# Changing an antibody Fv against an acyl carrier protein

The target is an acyl carrier protein from Burkholderiales, a member of the family that shuttles acyl chains between biosynthetic enzymes.

Target sequence: MDNHDKLRHAFTEVMKLDAARVTDALAYGEAPEWDSLAHMALVAELENAFGLMLDTEDIIAMSSVAEIRRILGRLGVQF

Starting Fv: VH: EVQLLQSGAELVRPGALVKLSCKASGFTYTDNSFHWVKQRPEQGLEWFGWIFLGGGMKIYDPKFQGKASITADTSSNTAYLQLSSLTSEDTAVYYCAGKQRDEGPEEYWGQGTSVTVSS VL: DVLMTQTPLSLPVSLGDQASISCRSSQSFTQRRNRLRREWYLQKPGQSPKLLIYKVSYRASGVPDRFSGSGSGTDFTLKISRVEAEDLGVYYCFQILQLPATFGGGTKLEIK

Antibody residues carry H: for the heavy chain or L: for the light chain and are numbered sequentially along each chain. Unprefixed residues belong to the target.

The site spans helices and loops. Tyr28, His39, Met40 and Ile60 offer aromatic and nonpolar surface, while Asp55, Thr56 and Glu57 form a polar, acidic stretch. The starting Fv meets the first area mainly with CDR-H2 and the second with CDR-L1 and CDR-L3.

All structures here are models, so every effect on binding is computed rather than measured. Each candidate is built from the running best and compared with it.

## H:F52Y/H:I59E/L:R35K

H:Phe52 rests against Ile60 and Ala61, H:Ile59 lies against Met40 and Ile60, and L:Arg35 has no lasting target contact. The candidate underperforms the starting design in silico and cannot be placed reliably on the target. Putting a carboxylate between nonpolar side chains is a plausible cause, though the changes are not tested separately.

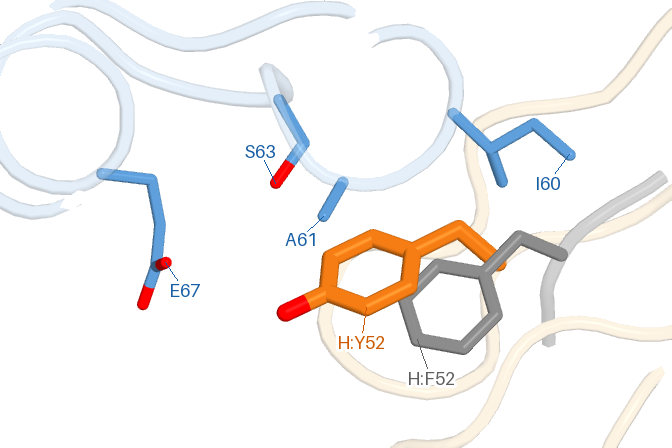
H:F52Y beside Ile60, Ala61, Ser63 and Glu67, with the old side chain gray, the new one orange and target residues blue. These views use one predicted model apiece and draw its polar contacts as dashes; some don't hold up in repeat predictions, and the text doesn't count them.

## H:G55D/H:G56Y/L:L99D

H:Gly55 grazes Ser63, H:Gly56 grazes Tyr28, and L:Leu99 sits against Met40 and Thr56. This combination also underperforms in silico, with no dependable binding geometry. Aspartate may be costly to bury beside Met40, and replacing adjacent glycines could strain CDR-H2.

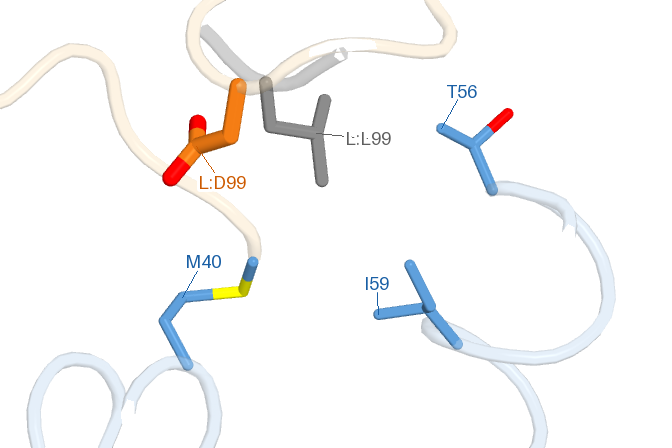
L:L99D near Met40, Thr56 and Ile59, with the variant laid onto the earlier design's pose.

## H:G55D/L:R32G/L:L99M

H:Gly55 lies at the edge of Ser63, L:Arg32 brushes Met53 and Asp55, and L:Leu99 covers Met40 and Thr56. In silico, the starting design outperforms this candidate, whose placement is uncertain. Methionine keeps L:99 nonpolar, so a charge there cannot explain both this loss and the previous one. The shared H:G55D is a suspect, as is removing an arginine near the acidic stretch.

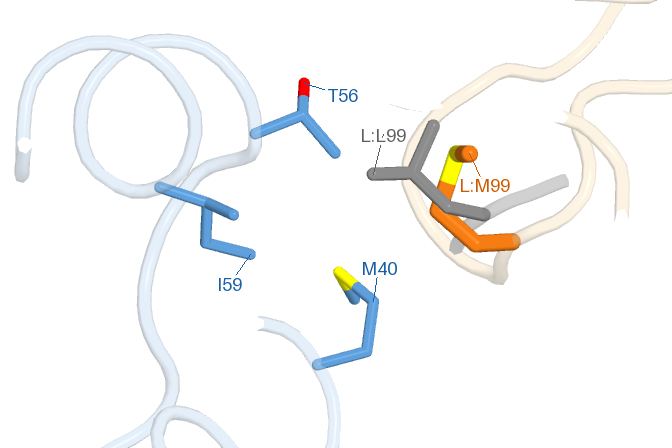
L:L99M overlaid on the earlier design's pose, with Met40, Thr56 and Ile59.

## H:M57L/H:K58A/L:L36S

H:Met57 nestles among Tyr28, His39, Ile60 and Ser63. H:Lys58 has a backbone hydrogen bond with Tyr28, and L:Leu36 makes no consistent contact. The candidate outperforms the starting design in silico and becomes the running best.

H:Leu57 keeps Tyr28, His39 and Ile60, H:Ala58 only skims Tyr28 and Ser36, and L:Ser36 stays uninvolved. Leucine may fill the hollow with less flexibility to lose than methionine, but the credit belongs to the whole set.

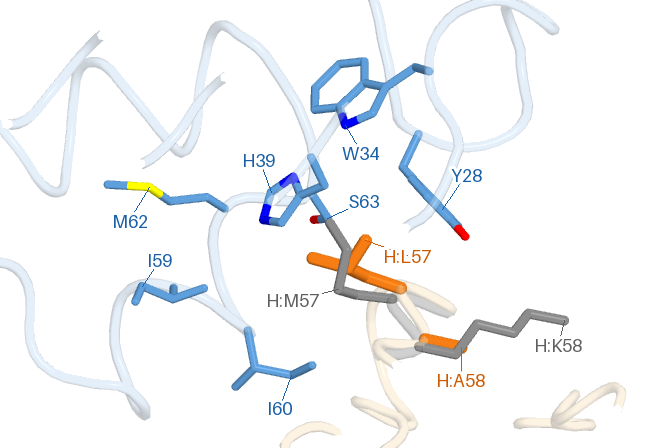
H:M57L/H:K58A among Tyr28, Trp34, His39, Ile59, Ile60, Met62 and Ser63.

## H:F52N/L:L97V

H:Phe52 leans on Ile60 and Ala61, while L:Leu97 just reaches Thr56. The pair outperforms the running best in silico, and both changes are carried forward. H:Asn52 only grazes Ile60, and L:Val97 remains marginal at Thr56. The contacts do not explain the gain, but they suggest that an aromatic ring is unnecessary at H:52.

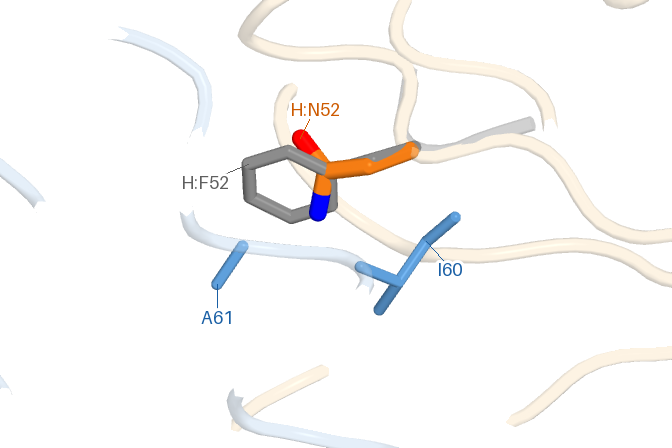
H:F52N next to Ile60 and Ala61.

## H:L57R

H:Leu57 contacts Tyr28, His39, Ile60 and, in this model, Ser63. Arginine underperforms it by a wide margin in silico, leaving no trustworthy model of the complex. This lone change shows how sensitive the position is. A long, charged side chain probably cannot fit the hollow or make up for the water it must shed.

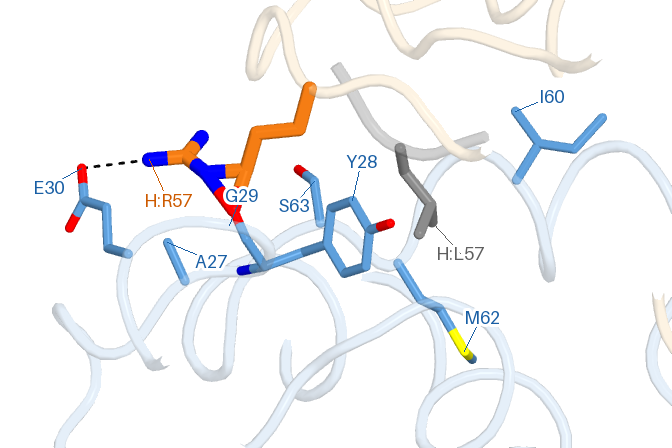
H:L57R with Ala27, Tyr28, Gly29, Glu30, Ile60, Met62 and Ser63.

## H:S33K/H:W50Y/H:N52R

H:Ser33 and H:Asn52 lightly touch Ile60, and H:Trp50 presses against Thr56 and Ile60. The candidate draws roughly level in silico and is not adopted.

The Fv now binds in a different pose. H:Lys33 lies against Met53, H:Tyr50 contacts Met53 and hydrogen-bonds to Glu47, and H:Arg52 forms a salt bridge with Glu47. Both basic residues also hydrogen-bond to the Leu54 backbone. These interactions appear to replace the old ones without adding to predicted binding.

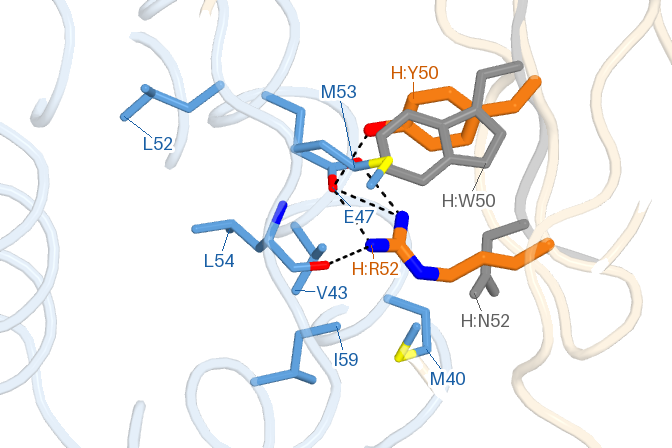
H:W50Y/H:N52R near Met40, Val43, Glu47, Leu52, Met53, Leu54 and Ile59, with the old binder laid onto the new pose.

## H:N52M/H:G56T

H:Asn52 makes glancing contact with Ile60, as H:Gly56 does with Tyr28. Together the changes underperform in silico.

H:Met52 regains the Ile60 and Ala61 contacts that phenylalanine had, and H:Thr56 still only brushes Tyr28. Elsewhere, H:Arg101 meets Glu57 and forms a salt bridge with Asp58, but approaches the like-charged Arg74, while L:Arg32 leaves Met53. That repulsion, or threonine's restriction of the loop, may outweigh the added packing.

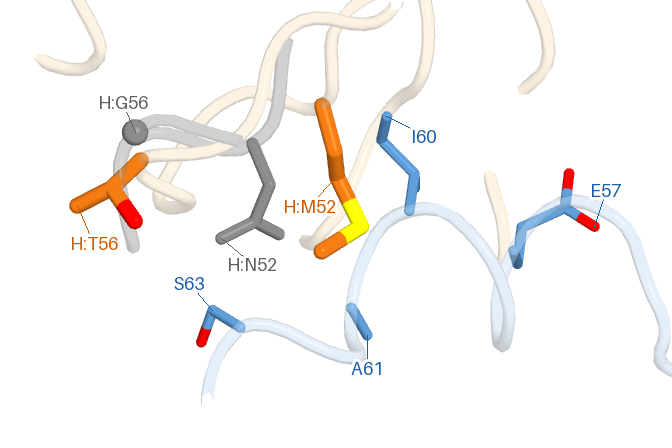
H:N52M/H:G56T with Glu57, Ile60, Ala61 and Ser63.

## H:L57K/L:Y58N

H:Leu57 occupies the hollow between Tyr28, His39, Ile60 and Ser63, whereas L:Tyr58 has no stable contact. The candidate underperforms heavily in silico, and its position on the target is unresolved. Given the arginine result, a positive charge at H:57 is the likelier cause, although L:Y58N may contribute.

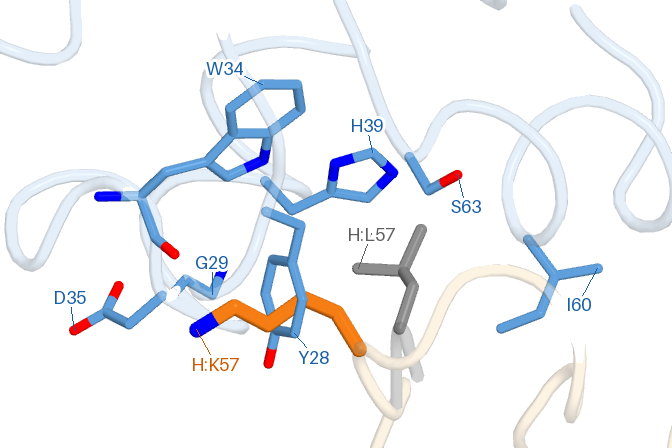
H:L57K laid onto the earlier design's pose, among Tyr28, Gly29, Trp34, Asp35, His39, Ile60 and Ser63.

## L:Q31E/L:N34Q

L:Gln31 lies against Met53. L:Asn34 contacts Asp55, with a backbone hydrogen bond there, and also hydrogen-bonds to Glu57. In silico the result is about even, so the running best stands.

Neither new residue holds on to the target. However, L:Arg33 gains a salt bridge with Glu47, and a backbone hydrogen bond to Ser36 passes from H:Ala58 to H:Tyr60. CDR-L1 seems able to trade one set of polar contacts for another.

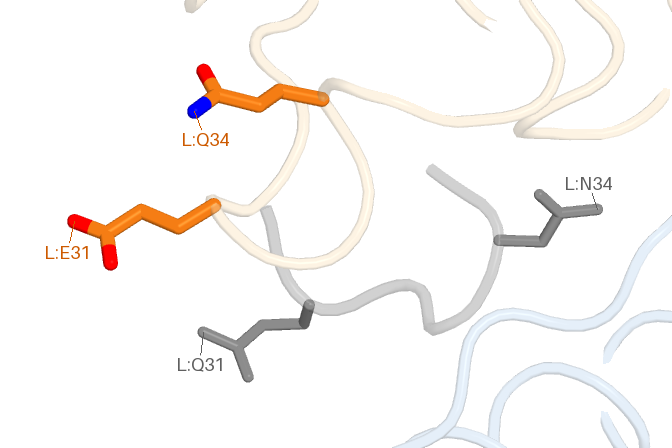
L:N34Q/L:Q31E with the old binder laid onto the new pose and no target residue close enough to draw.

## H:L57I/L:I96R/L:V97T

H:Leu57 sits among Tyr28, His39, Ile60 and Ser63. L:Ile96 rests on Thr56 and hydrogen-bonds to it through the backbone, while L:Val97 skims the same residue. The running best outperforms this candidate in silico.

H:Ile57 adds Met62 to its neighbors, L:Arg96 keeps the hydrogen bond and forms a salt bridge with Glu57, and L:Thr97 stays marginal. L:Arg37 also pairs with Asp55. Exposed salt bridges often yield little, and these may not repay the lost packing of L:Ile96 against Thr56.

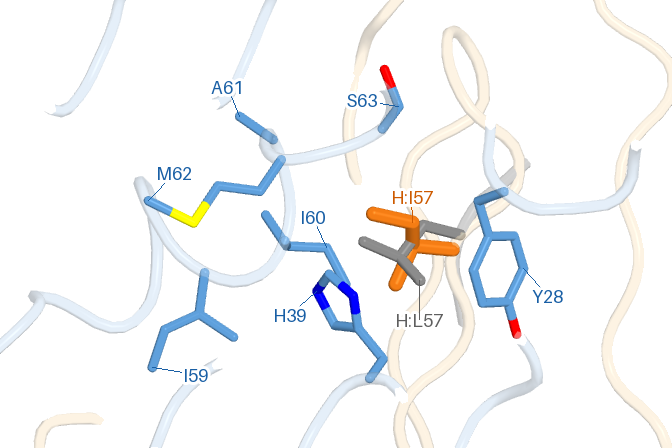
H:L57I surrounded by Tyr28, His39, Ile59, Ile60, Ala61, Met62 and Ser63.

## H:G56I/H:L57V/L:I96T

H:Gly56 brushes Tyr28, H:Leu57 fills its hollow, and L:Ile96 has both packing and a backbone hydrogen bond with Thr56. The combination underperforms in silico.

H:Ile56 gains no real contact, H:Val57 loses His39, and L:Thr96 retains only the hydrogen bond. H:Ala58 gains a backbone hydrogen bond with Tyr28, but H:Ile59 slips off Ile60. Looser nonpolar packing could be responsible, though no single change can be blamed.

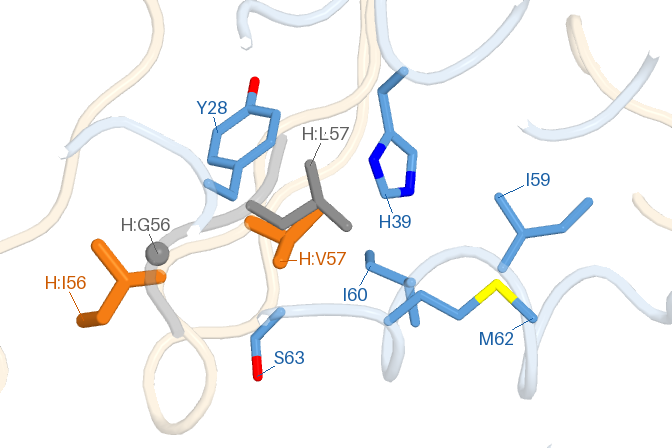
H:L57V/H:G56I near Tyr28, His39, Ile59, Ile60, Met62 and Ser63.

## H:G55S

H:Gly55 sits at the rim, grazing Tyr28 and Ser63. Serine outperforms it in silico, giving a new running best. H:Ser55 makes the same light contacts, and the only addition is a seemingly unfavorable approach of H:Glu103 to Glu57. The contacts therefore leave the gain unexplained. Serine might steady the loop without the charge that aspartate brings.

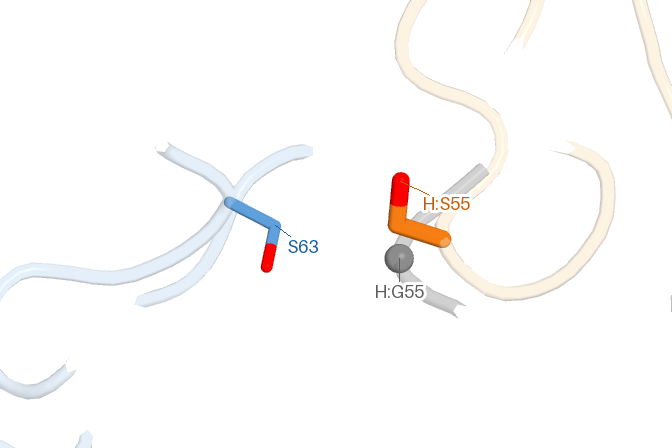
H:G55S beside Ser63.

## H:L57P

In the updated running best, H:Leu57 lies against Tyr28, His39 and Ile60. In silico, proline underperforms it severely.

H:Pro57 touches Tyr28, His39 and Ser63 but loses Ile60. L:Asn34 also loses its hydrogen bond to Glu57, while H:Trp50 moves against that residue and H:Glu103 moves away. Proline restricts the backbone and lacks an amide hydrogen, so it probably distorts CDR-H2 as well as underfilling the hollow.

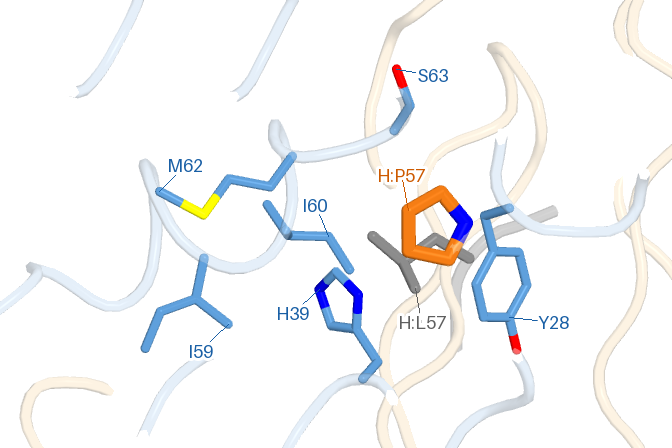
H:L57P with Tyr28, His39, Ile59, Ile60, Met62 and Ser63.

## L:I96A

The main contact of L:Ile96 is its backbone hydrogen bond with Thr56. The alanine candidate underperforms in silico. That bond survives, but L:Arg37 no longer lies against Glu57. The side chain evidently matters even though the bond uses the backbone, perhaps because isoleucine supports neighboring residues.

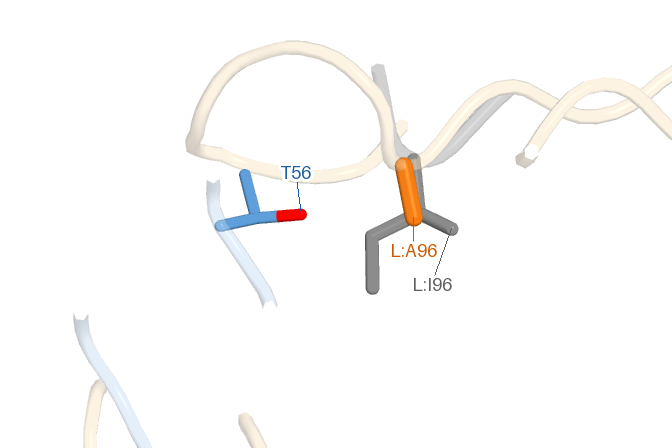
L:I96A next to Thr56.

## H:L57V

H:Leu57 again starts against Tyr28, His39 and Ile60. Valine performs about equally in silico, and leucine is retained.

H:Val57 keeps these neighbors and adds Ser63, while L:Arg33 gains a hydrogen bond to the Met53 backbone. A smaller aliphatic residue thus seems acceptable. This points to H:G56I or L:I96T in the earlier valine candidate's loss, although that design lacked H:Ser55.

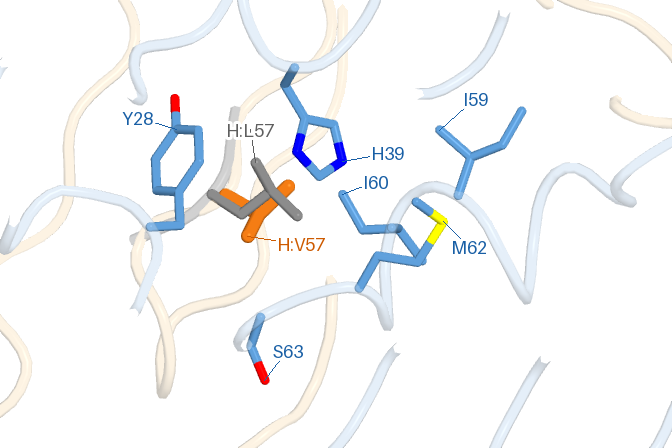
H:L57V among Tyr28, His39, Ile59, Ile60, Met62 and Ser63.

## H:L57Y/L:I96L

H:Leu57 contacts Tyr28, His39 and Ile60, and the L:Ile96 backbone hydrogen-bonds to Thr56. The running best far outperforms this candidate in silico, and no convincing bound arrangement emerges. Tyrosine is probably too bulky for the hollow, but the altered branching at L:96 may also matter.

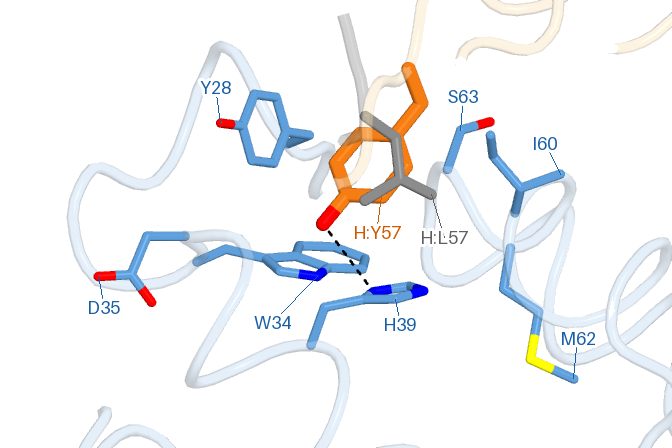
H:L57Y with Tyr28, Trp34, Asp35, His39, Ile60, Met62 and Ser63.

## The overall best design

The best design carries H:F52N/H:G55S/H:M57L/H:K58A/L:L36S/L:L97V. It greatly outperforms the starting Fv in silico, and its interface is predicted with confidence.

Final Fv: VH: EVQLLQSGAELVRPGALVKLSCKASGFTYTDNSFHWVKQRPEQGLEWFGWINLGSGLAIYDPKFQGKASITADTSSNTAYLQLSSLTSEDTAVYYCAGKQRDEGPEEYWGQGTSVTVSS VL: DVLMTQTPLSLPVSLGDQASISCRSSQSFTQRRNRSRREWYLQKPGQSPKLLIYKVSYRASGVPDRFSGSGSGTDFTLKISRVEAEDLGVYYCFQIVQLPATFGGGTKLEIK

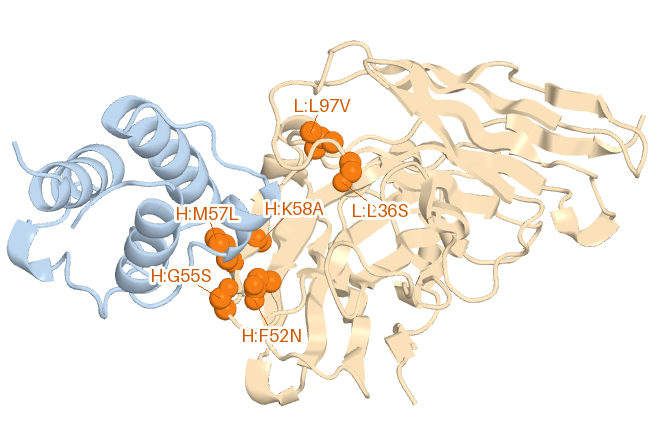
The final complex, with the target pale blue, the binder pale orange and side chains that differ from the start shown as orange spheres.

## What this target wants from a binder

The predictions favor nonpolar cover around Ile60. H:57 is best served by a compact aliphatic side chain against Tyr28, His39 and Ile60, with leucine and valine about equal. Arginine and proline are strongly disfavored there, and probably lysine and tyrosine too. H:Trp50 covers Thr56 and Ile60, H:Ile59 meets Met40, Ile59 and Ile60, and L:Leu99 meets Thr56 and Ile59. Acidic replacements at H:59 and L:99 look risky, though they are tested only in combinations.

Around this core, the models favor modest side chains: asparagine at H:52, serine at H:55, glycine at H:56 and alanine at H:58, whose backbone hydrogen-bonds to Ser36. Of these, only serine's benefit is isolated. Every candidate with aspartate at H:55 or a larger residue at H:56 underperforms.

On the polar side, the predictions favor isoleucine at L:96, with its backbone hydrogen bond to Thr56. L:Arg37 forms a salt bridge with Glu57, while L:Asn34 and L:Arg32 supply hydrogen bonds to Glu57 and the Leu54 backbone, although L:Asn34 appears replaceable. H:Asp102 and H:Glu103 remain near Glu57, a possible repulsion that is untested. Extra salt bridges do not by themselves signal better predicted binding, so the models favor preserving the nonpolar fit over adding charged contacts.